Reading a Nanobody Interface, One Substitution at a Time

Let us begin with the chemistry of the site. Our target is a bacterial L,D-transpeptidase, one of a family of enzymes that cross-link the cell wall. The patch we care about is awkward because it is several things at once. Along its strands it offers greasy side chains, Phe60, Ile63, Val64 and Leu65, and right beside them a positive charge, Arg66. Glu81 supplies a negative charge. Then comes a loop, Thr82 to Phe89, rich in aromatic rings and in backbone that can hydrogen bond. A binder has to satisfy grease, charge and backbone together.

Target sequence: MGFLKDVIDKSYSKRVLFVNKKDQRLRLISQGKVYGEFYVTTARSGQTTISCDCKVGGKFRNIVLRGISRSYAKPVSYWIETTKYSYLFGVHDASWRKNFGTHRFLEDGSLGCINMHLKDIITVYNFVSPGDWFIIR

The binder is a nanobody, a single antibody domain that makes most of its contacts through three loops, CDR1 to CDR3. Residues are numbered sequentially along each chain shown, not by an antibody scheme.

Starting binder sequence: QVQLQESGGGLVQAGGSLRLSCAVSGITFSVDRLYWYRQAPGKQRELVAIIASDGQAAYADSAKGRFTISRDNTKNTVYLQMDNLKPEDTAVYYCNAFWGGAHYWGQGTQVTVSS

Co-folded model of the target and the binder:
Amino acid sequence: MGFLKDVIDKSYSKRVLFVNKKDQRLRLISQGKVYGEFYVTTARSGQTTISCDCKVGGKFRNIVLRGISRSYAKPVSYWIETTKYSYLFGVHDASWRKNFGTHRFLEDGSLGCINMHLKDIITVYNFVSPGDWFIIR
Amino acid sequence: QVQLQESGGGLVQAGGSLRLSCAVSGITFSVDRLYWYRQAPGKQRELVAIIASDGQAAYADSAKGRFTISRDNTKNTVYLQMDNLKPEDTAVYYCNAFWGGAHYWGQGTQVTVSS
Repeated sequence: MGFLKDVIDKSYSKRVLFVNKKDQRLRLISQGKVYGEFYVTTARSGQTTISCDCKVGGKFRNIVLRGISRSYAKPVSYWIETTKYSYLFGVHDASWRKNFGTHRFLEDGSLGCINMHLKDIITVYNFVSPGDWFIIR
Repeated sequence: QVQLQESGGGLVQAGGSLRLSCAVSGITFSVDRLYWYRQAPGKQRELVAIIASDGQAAYADSAKGRFTISRDNTKNTVYLQMDNLKPEDTAVYYCNAFWGGAHYWGQGTQVTVSS
């Protein structure tokens, strides 16, 4: 309601990549119209996918994401980062994950990033550009 | 006003190592995000590595296991340690910093890896 209205309003200035953690969906919005709706998986219990009114930062292909301890290393084919630059965060494909958009994400979700099926992130990657809205609610 | 200066490039034999540096000036301390990119002749500029202020890093798959990005906040400097260099690593290497809502680029430093 209030979240949706302000998200739609933002779509008149730039494209919007909108992630709704409650329904586990990513929506592409431009000029008040939804151009795509995709399943995502966000953080499991005990972990956090942040909420933010951010923008798209960089877009990258074929990246290995590593944690501070270097015990975590995830190769991904597509990564779209937010402008929350103090740490590595965004949406990427997750070849290790079979199901997306389920209510089981609290049990088997990510460690913080937003995961998408490879076929879906290709569409999202081609839709957005740096500086577009990246909204996570 | 914000300036980035790369250094440490040069000619090295395959299998060798180089350490690139990028000194950031014209800002106060605490750049949130630093990048290394490279561009070989006839190719597009490509990401090599990223470091965030919390120390998390990301690497292009081509750099995995051979390159290490790090930062020294006391010198406002980012480094790229490049080991086991291959001829395919020959390129101009650029640093990039995000500060004050914008990205800033250095002029680049040439790395040439001979066989």

In the starting model, CDR2 lies along the target, with backbone-to-backbone hydrogen bonds from the binder's Ser53, Ala57 and Tyr59 to the target's Ser86, Arg66 and Val64. CDR1 contributes Arg33, which faces Glu81, and CDR3 contributes Phe98, which rests on Tyr85. Everything here, structures and outcomes alike, is computed by comparing a model's predicted interfaces; nothing is measured. Each candidate is built on the current lead, the best design so far, and replaces it only if it is predicted to be better.

Our opening candidate carries Arg33→Met, in CDR1. Arg33 forms a salt bridge with the target's Glu81, its side chain hydrogen bonds to the backbone of Tyr85 and Tyr87, and it also lies against Tyr85. Our model suggests that Arg33→Met strongly hinders recognition of the target. It finds no placement of the variant that it trusts, so there are no new contacts to read. The likely reason is charge: methionine has none to offer Glu81. The starting design remains the current lead.

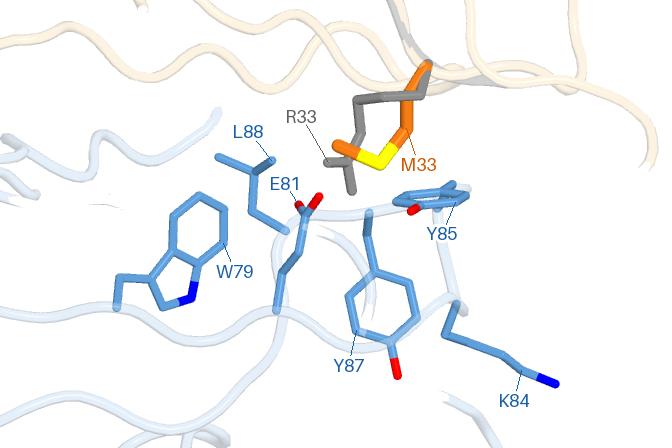
Arg33→Met laid onto the earlier design's pose, with the old side chain in gray, the new one in orange, and target residues Glu81, Tyr85 and Tyr87 among those in blue. Throughout, dashed lines are the polar contacts of just the one model drawn; only those that persist from model to model count as bonds in the text.

Next door in CDR1 is Asp32, which rests against the target's Tyr85. The candidate is Asp32→Asn, nearly the same shape without the negative charge. In terms of binding the target, it presumably makes the binder on par with the current lead. Asn32 only grazes Tyr85. Nearby, the Arg33 side chain trades a hydrogen bond to the backbone of Tyr85 for one to the backbone of Lys84, and the backbone pairing of Ser53 with Ser86 drops out. Perhaps these small gains and losses roughly cancel. The lead is unchanged, and Asp32 stays.

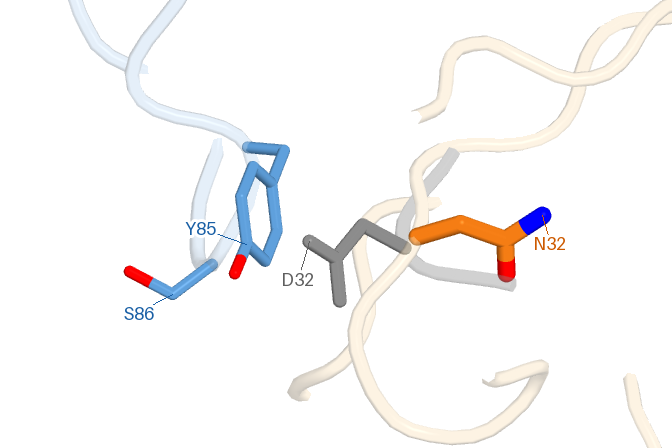
Close-up of Asp32→Asn with target residues Tyr85 and Ser86.

Now a pair: Tyr35→His in CDR1 plus Ala52→Asp in CDR2. Tyr35 hydrogen bonds to the target's Glu81, while Ala52 sits against Tyr87 and Leu88. Per the model, binding after this pair, relative to the current lead, moves sharply downward, and the predicted pose is lost. One plausible contributor is the charge that aspartate brings to a spot where a small, nonpolar residue met Tyr87 and Leu88. But the two substitutions arrive together, so we cannot divide the blame. Neither is kept.

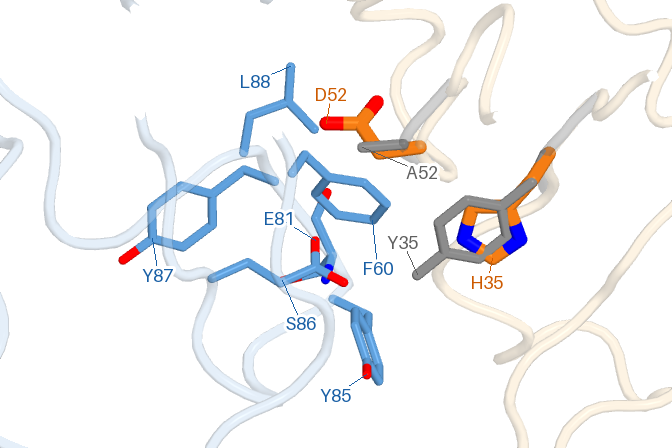
Tyr35→His and Ala52→Asp laid onto the earlier design's pose, with target residues including Glu81, Tyr87 and Leu88.

Stay in CDR2 and look at Ala58. It makes only light contact, but with a crowd: the target's Ile63, Val64, Leu65, Trp79 and Leu88. The candidate is Ala58→Ile. Relative to the current lead, it seems to strongly disfavor complex formation with the target, and the model cannot settle on a binding pose. Isoleucine is as greasy as its neighbors, so polarity is an unlikely culprit. Size is the better guess: there may be no room for the extra bulk. The lead keeps Ala58.

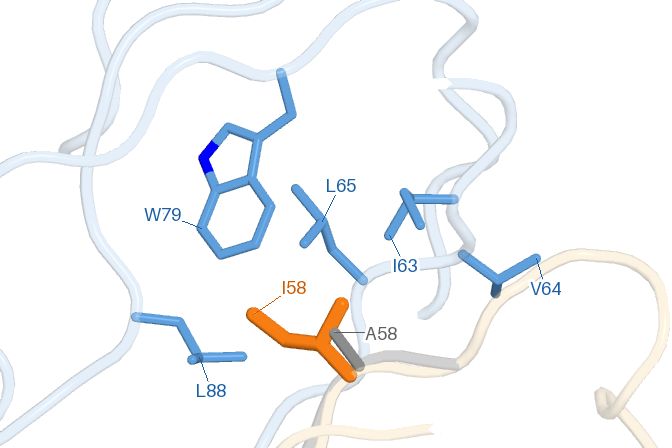
Ala58→Ile laid onto the earlier design's pose, with target residues Ile63, Val64, Leu65, Trp79 and Leu88.

The next candidate returns to that position with a partner: Ala52→Thr plus Ala58→Tyr. We have met both alanines, one against Tyr87 and Leu88, the other tucked among the hydrophobic residues. Our model suggests that the pair strongly hinders recognition of the target. Again there is no reliable interface to inspect. Tyrosine at 58 is far larger than alanine, which fits the idea of a tight space, though threonine's share remains unknown. Both alanines stay.

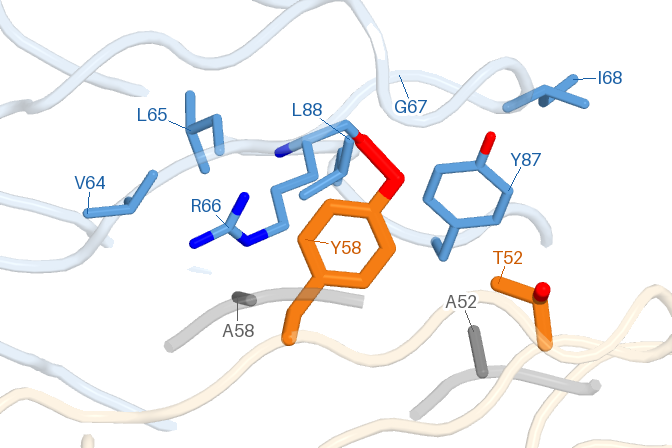
Close-up of Ala52→Thr and Ala58→Tyr with target residues including Leu65, Tyr87 and Leu88.

Back to Arg33, the partner of the target's Glu81, this time with Arg33→His. Histidine can still hydrogen bond and can sometimes carry a positive charge. In terms of binding the target, this substitution presumably makes the binder far inferior to the current lead, with no dependable pose. Histidine is shorter than arginine and usually mostly neutral near physiological pH, so it is probably a weak replacement opposite Glu81. Arg33 stays in place.

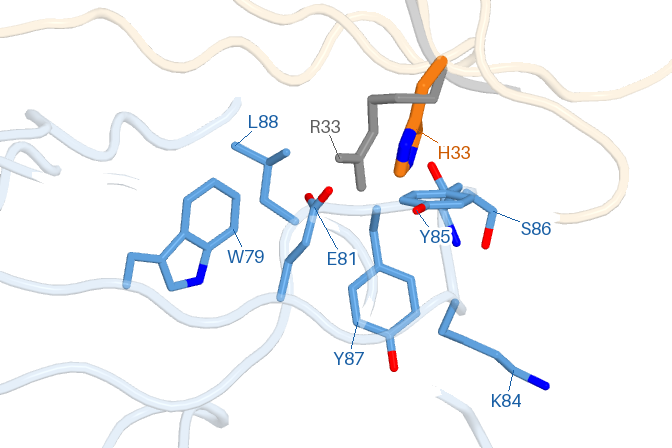
Arg33→His laid onto the earlier design's pose, with target residues including Glu81, Tyr85 and Tyr87.

Tyr59 stands at the end of CDR2. Its backbone pairs with that of the target's Val64, and its side chain lies against Arg66. The candidate is Tyr59→Arg. Per the model, binding, relative to the current lead, moves sharply downward, and the complex is no longer placed with confidence. The aromatic ring that covered Arg66 is gone, and what replaces it carries the same positive charge as Arg66, which is probably unwelcome. Tyr59 stays.

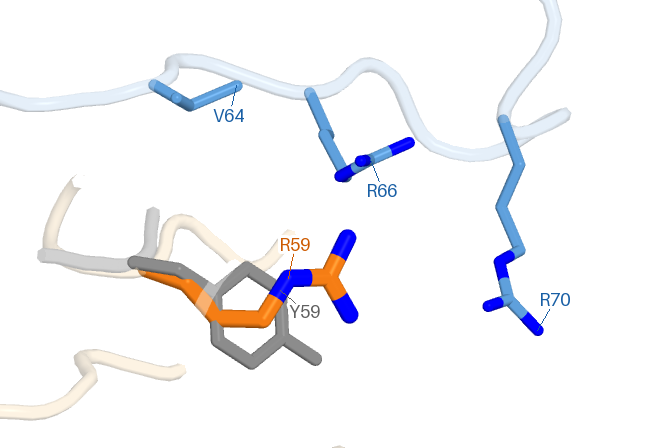
Tyr59→Arg laid onto the earlier design's pose, with target residues Val64, Arg66 and Arg70.

Here is another CDR2 pair: Ser53→Leu plus Ala57→Glu. Ser53 meets the target's Ser86 through its backbone and also through its side chain. Ala57 pairs with Arg66, backbone to backbone. Relative to the current lead, the pair seems to favor complex formation with the target. Both backbone pairings persist. Leu53 now rests on Ser86, Glu57 forms a salt bridge with the target's Arg70, and Arg33 gains contact with Leu88. The new opposite charges at Glu57 and Arg70 offer an appealing explanation, but nothing here separates the two substitutions. Both carry forward into a new current lead.

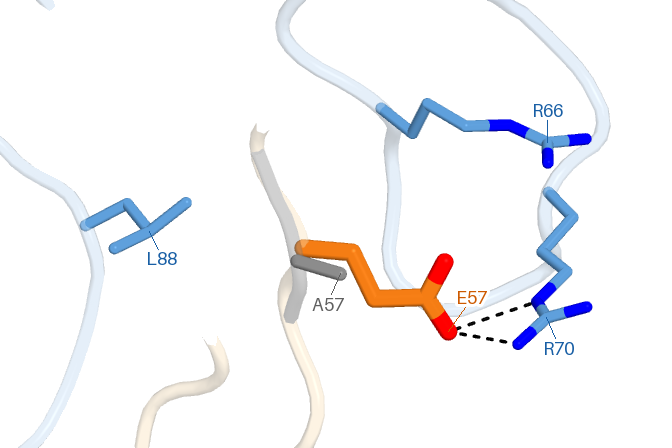
Close-up of Ala57→Glu with target residues Arg66, Arg70 and Leu88.

On this new lead we try Asp54→Tyr plus Ala58→Pro. Asp54 pairs with the target's Ser86 through its backbone and rests on Tyr87. Ala58 is still in its hydrophobic pocket. Our model suggests that the pair strongly hinders recognition of the target, and no trustworthy pose survives. Both new side chains are bulkier than the old ones, which may matter, but the contacts cannot tell us which does the harm. The lead stands.

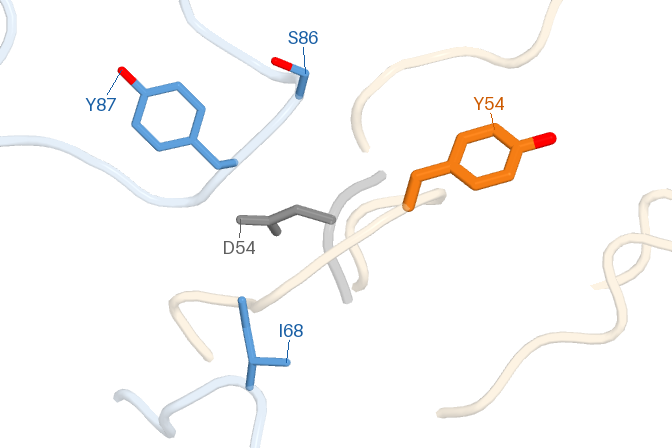
Asp54→Tyr laid onto the earlier design's pose, with target residues Ile68, Ser86 and Tyr87.

The next candidate combines Tyr35→Gln with Leu53→Gln. In the current lead Tyr35 makes slight contact with the target's Phe60, Glu81 and Tyr85, while Leu53 pairs with Ser86 through its backbone and rests on it. In terms of binding the target, the pair presumably makes the binder far inferior to the current lead; the model loses its grip on the pose. Glutamine removes an aromatic ring at 35 and a greasy side chain at 53. Either loss could matter, and we cannot say which does. Tyr35 and Leu53 remain.

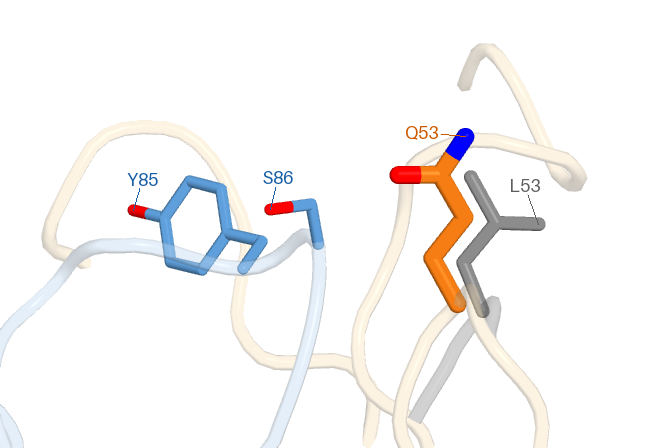
Close-up of Leu53→Gln with target residues Tyr85 and Ser86.

Now Asp32→Ser plus Tyr59→Ser. Asp32 rests on the target's Tyr85; Tyr59 covers Arg66 and pairs with Val64 through its backbone. Per the model, binding, relative to the current lead, moves sharply downward, with no credible interface left. Serine at 59, like arginine before it, lacks the aromatic ring over Arg66, so that loss is a reasonable suspect. The change at 32 came along too, so the case is not closed. Neither serine is adopted.

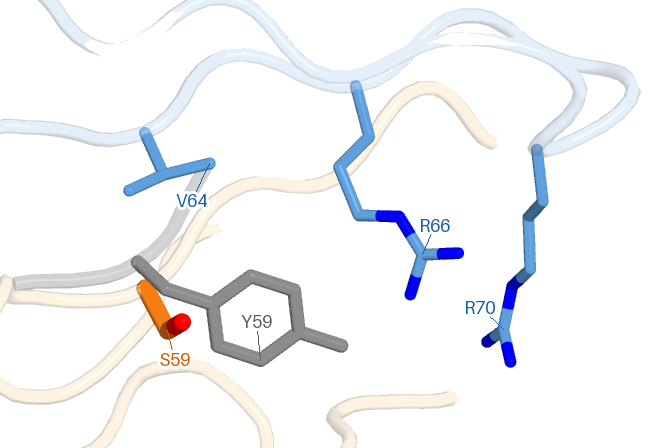
Tyr59→Ser laid onto the earlier design's pose, with target residues Val64, Arg66 and Arg70.

Asp54 comes up again, alone this time, as Asp54→Asn. The aspartate pairs with the target's Ser86 through its backbone and touches Tyr87. Relative to the current lead, the substitution seems to favor complex formation with the target. Asn54 keeps the backbone pairing and now lies against Ile68, Ser86 and Tyr87. Around it, the Gln56 side chain gains a hydrogen bond to the backbone of Arg66, and Ala58 settles on Leu65. Arg33 gives up its contact with Leu88, and Ile50 its contact with Trp79. Losing a negative charge while staying polar probably suits this mixed surface. Asn54 joins Leu53 and Glu57 in the new current lead.

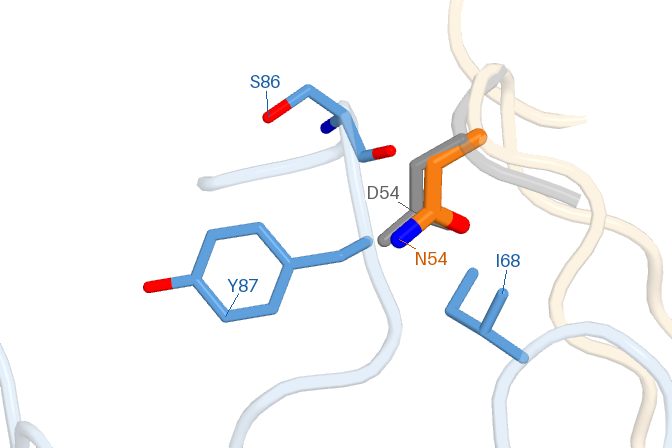
Close-up of Asp54→Asn with target residues Ile68, Ser86 and Tyr87.

Next, Arg33→Trp plus Glu57→Tyr. Arg33 holds the salt bridge with the target's Glu81 and hydrogen bonds to the backbone of Thr82, Lys84 and Tyr87. Glu57 holds its own salt bridge with Arg70. Our model suggests that the pair strongly hinders recognition of the target, and it offers no pose we can lean on. Both substitutions discard a charge that has an opposite partner, a likely source of trouble, though their shares cannot be separated. Arg33 and Glu57 stay.

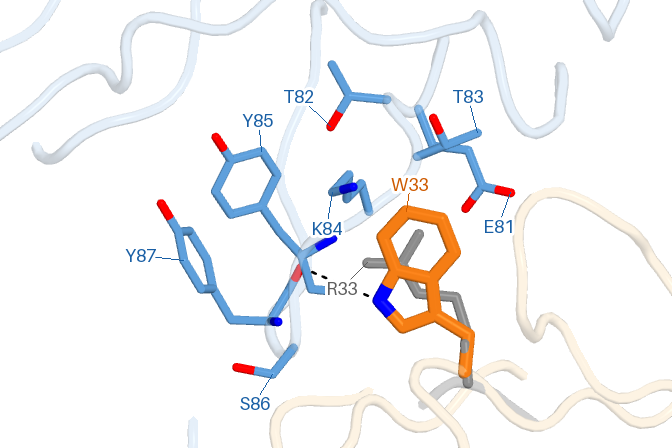
Close-up of Arg33→Trp with target residues including Glu81, Thr82, Lys84 and Tyr87.

We turn to CDR3 and Phe98→Leu. The phenylalanine rests on the target's Thr83 and Tyr85. In terms of binding the target, this substitution presumably leaves the binder on par with the current lead. Leu98 keeps Thr83 but lets go of Tyr85, and Asp32 loses its contact with Tyr85 as well. In exchange, a backbone pairing between Leu53 and Ser86 appears. Leucine is still hydrophobic, which may be enough here. With no predicted gain, Phe98 stays.

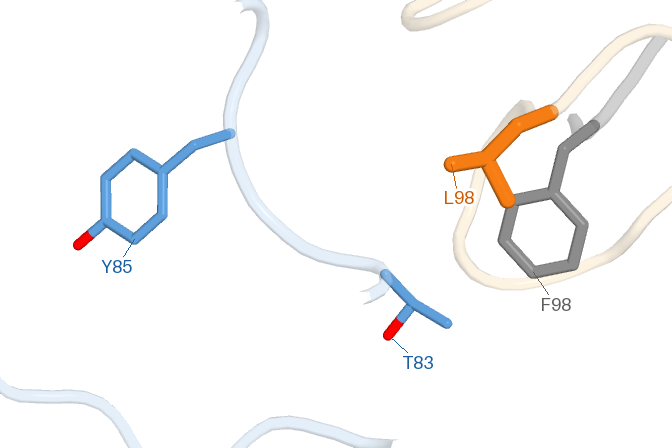
Close-up of Phe98→Leu with target residues Thr83 and Tyr85.

Now we revisit Asp32→Asn, in a lead that has changed at 53, 54 and 57 since we last tried it. Asp32 still rests on the target's Tyr85. Per the model, binding, relative to the current lead, moves upward. This time the Asn32 side chain hydrogen bonds to the backbone of Thr83 and Lys84. Arg33 shifts too, gaining contacts with Thr83 and Leu88 and exchanging the backbone of Lys84 for that of Tyr85, while Asn54 loses Ile68. The neutral, polar side chain seems to suit this stretch of loop backbone, and the difference from the earlier attempt suggests that the surroundings matter. Asn32 goes into the new current lead.

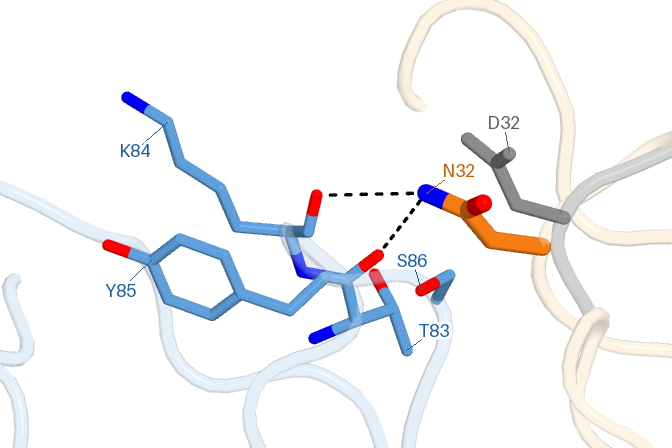
Close-up of Asp32→Asn with target residues Thr83, Lys84, Tyr85 and Ser86.

The next candidate is Asn54→Pro. Asn54 pairs with the target's Ser86 through its backbone and lies against Ser86 and Tyr87. Relative to the current lead, the substitution seems to strongly disfavor complex formation with the target. Pro54 merely brushes Ile68, and its pairing with Ser86 is gone. Asn32 also loses both of its hydrogen bonds to the loop, although Phe98 regains Tyr85. Proline has neither asparagine's polar side chain nor its full capacity for backbone hydrogen bonding, which probably explains much of the loss. Asn54 stays.

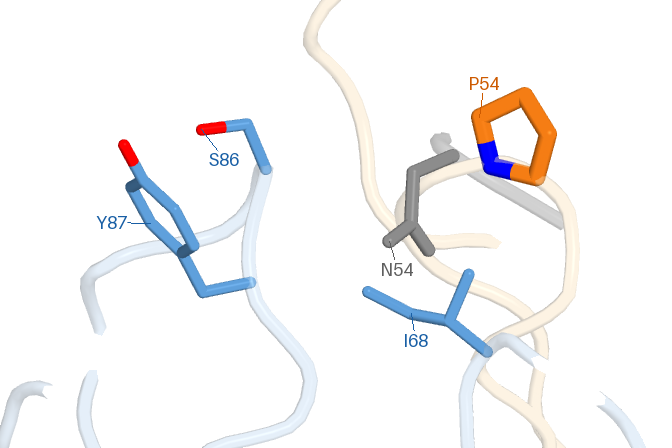
Close-up of Asn54→Pro with target residues Ile68, Ser86 and Tyr87.

That leaves the lead carrying Asp32→Asn + Ser53→Leu + Asp54→Asn + Ala57→Glu as the best design overall, predicted to be far better than the start.

Final binder sequence: QVQLQESGGGLVQAGGSLRLSCAVSGITFSVNRLYWYRQAPGKQRELVAIIALNGQEAYADSAKGRFTISRDNTKNTVYLQMDNLKPEDTAVYYCNAFWGGAHYWGQGTQVTVSS

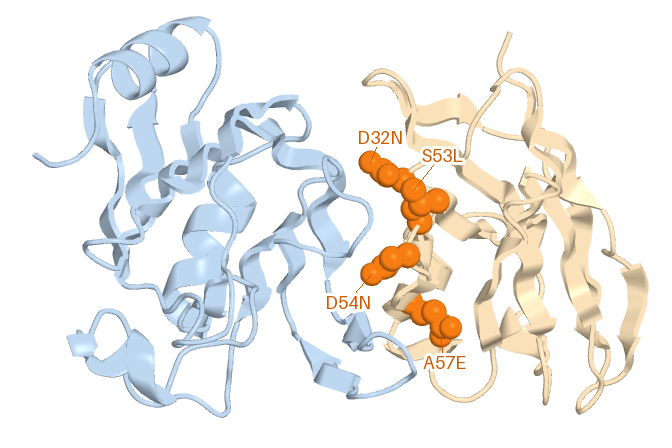
The whole final complex, with the target in pale blue, the binder in pale orange, and the side chains that differ from the start as orange spheres.

So what does this target want from a binder? At 33, the predictions favor arginine opposite Glu81: methionine and histidine each cost dearly alone, and tryptophan did so in a pair. At 59, they favor tyrosine over Arg66, with arginine clearly disfavored and serine implicated only alongside another change. At 58, they favor something small. Isoleucine alone is strongly disfavored, and the paired tyrosine and proline point the same way.

At 54, the predictions favor asparagine, a neutral polar residue that keeps the backbone pairing with Ser86, and they warn against proline. At 32, asparagine helps in the later background but was neutral in the original one. Leucine at 53 and glutamate at 57 are favored as a pair, with credit unassigned; the salt bridge from Glu57 to Arg70 no longer appears in the final interface, so it is best held lightly. Tyr35 and Ala52 look worth keeping, though they were only ever changed in company. Position 98 appears tolerant, at least of leucine.

In short, the predictions favor matching charge with opposite charge, keeping small residues where space looks tight, and preserving the backbone pairing along CDR2. Whether any of these designs truly binds is still unknown.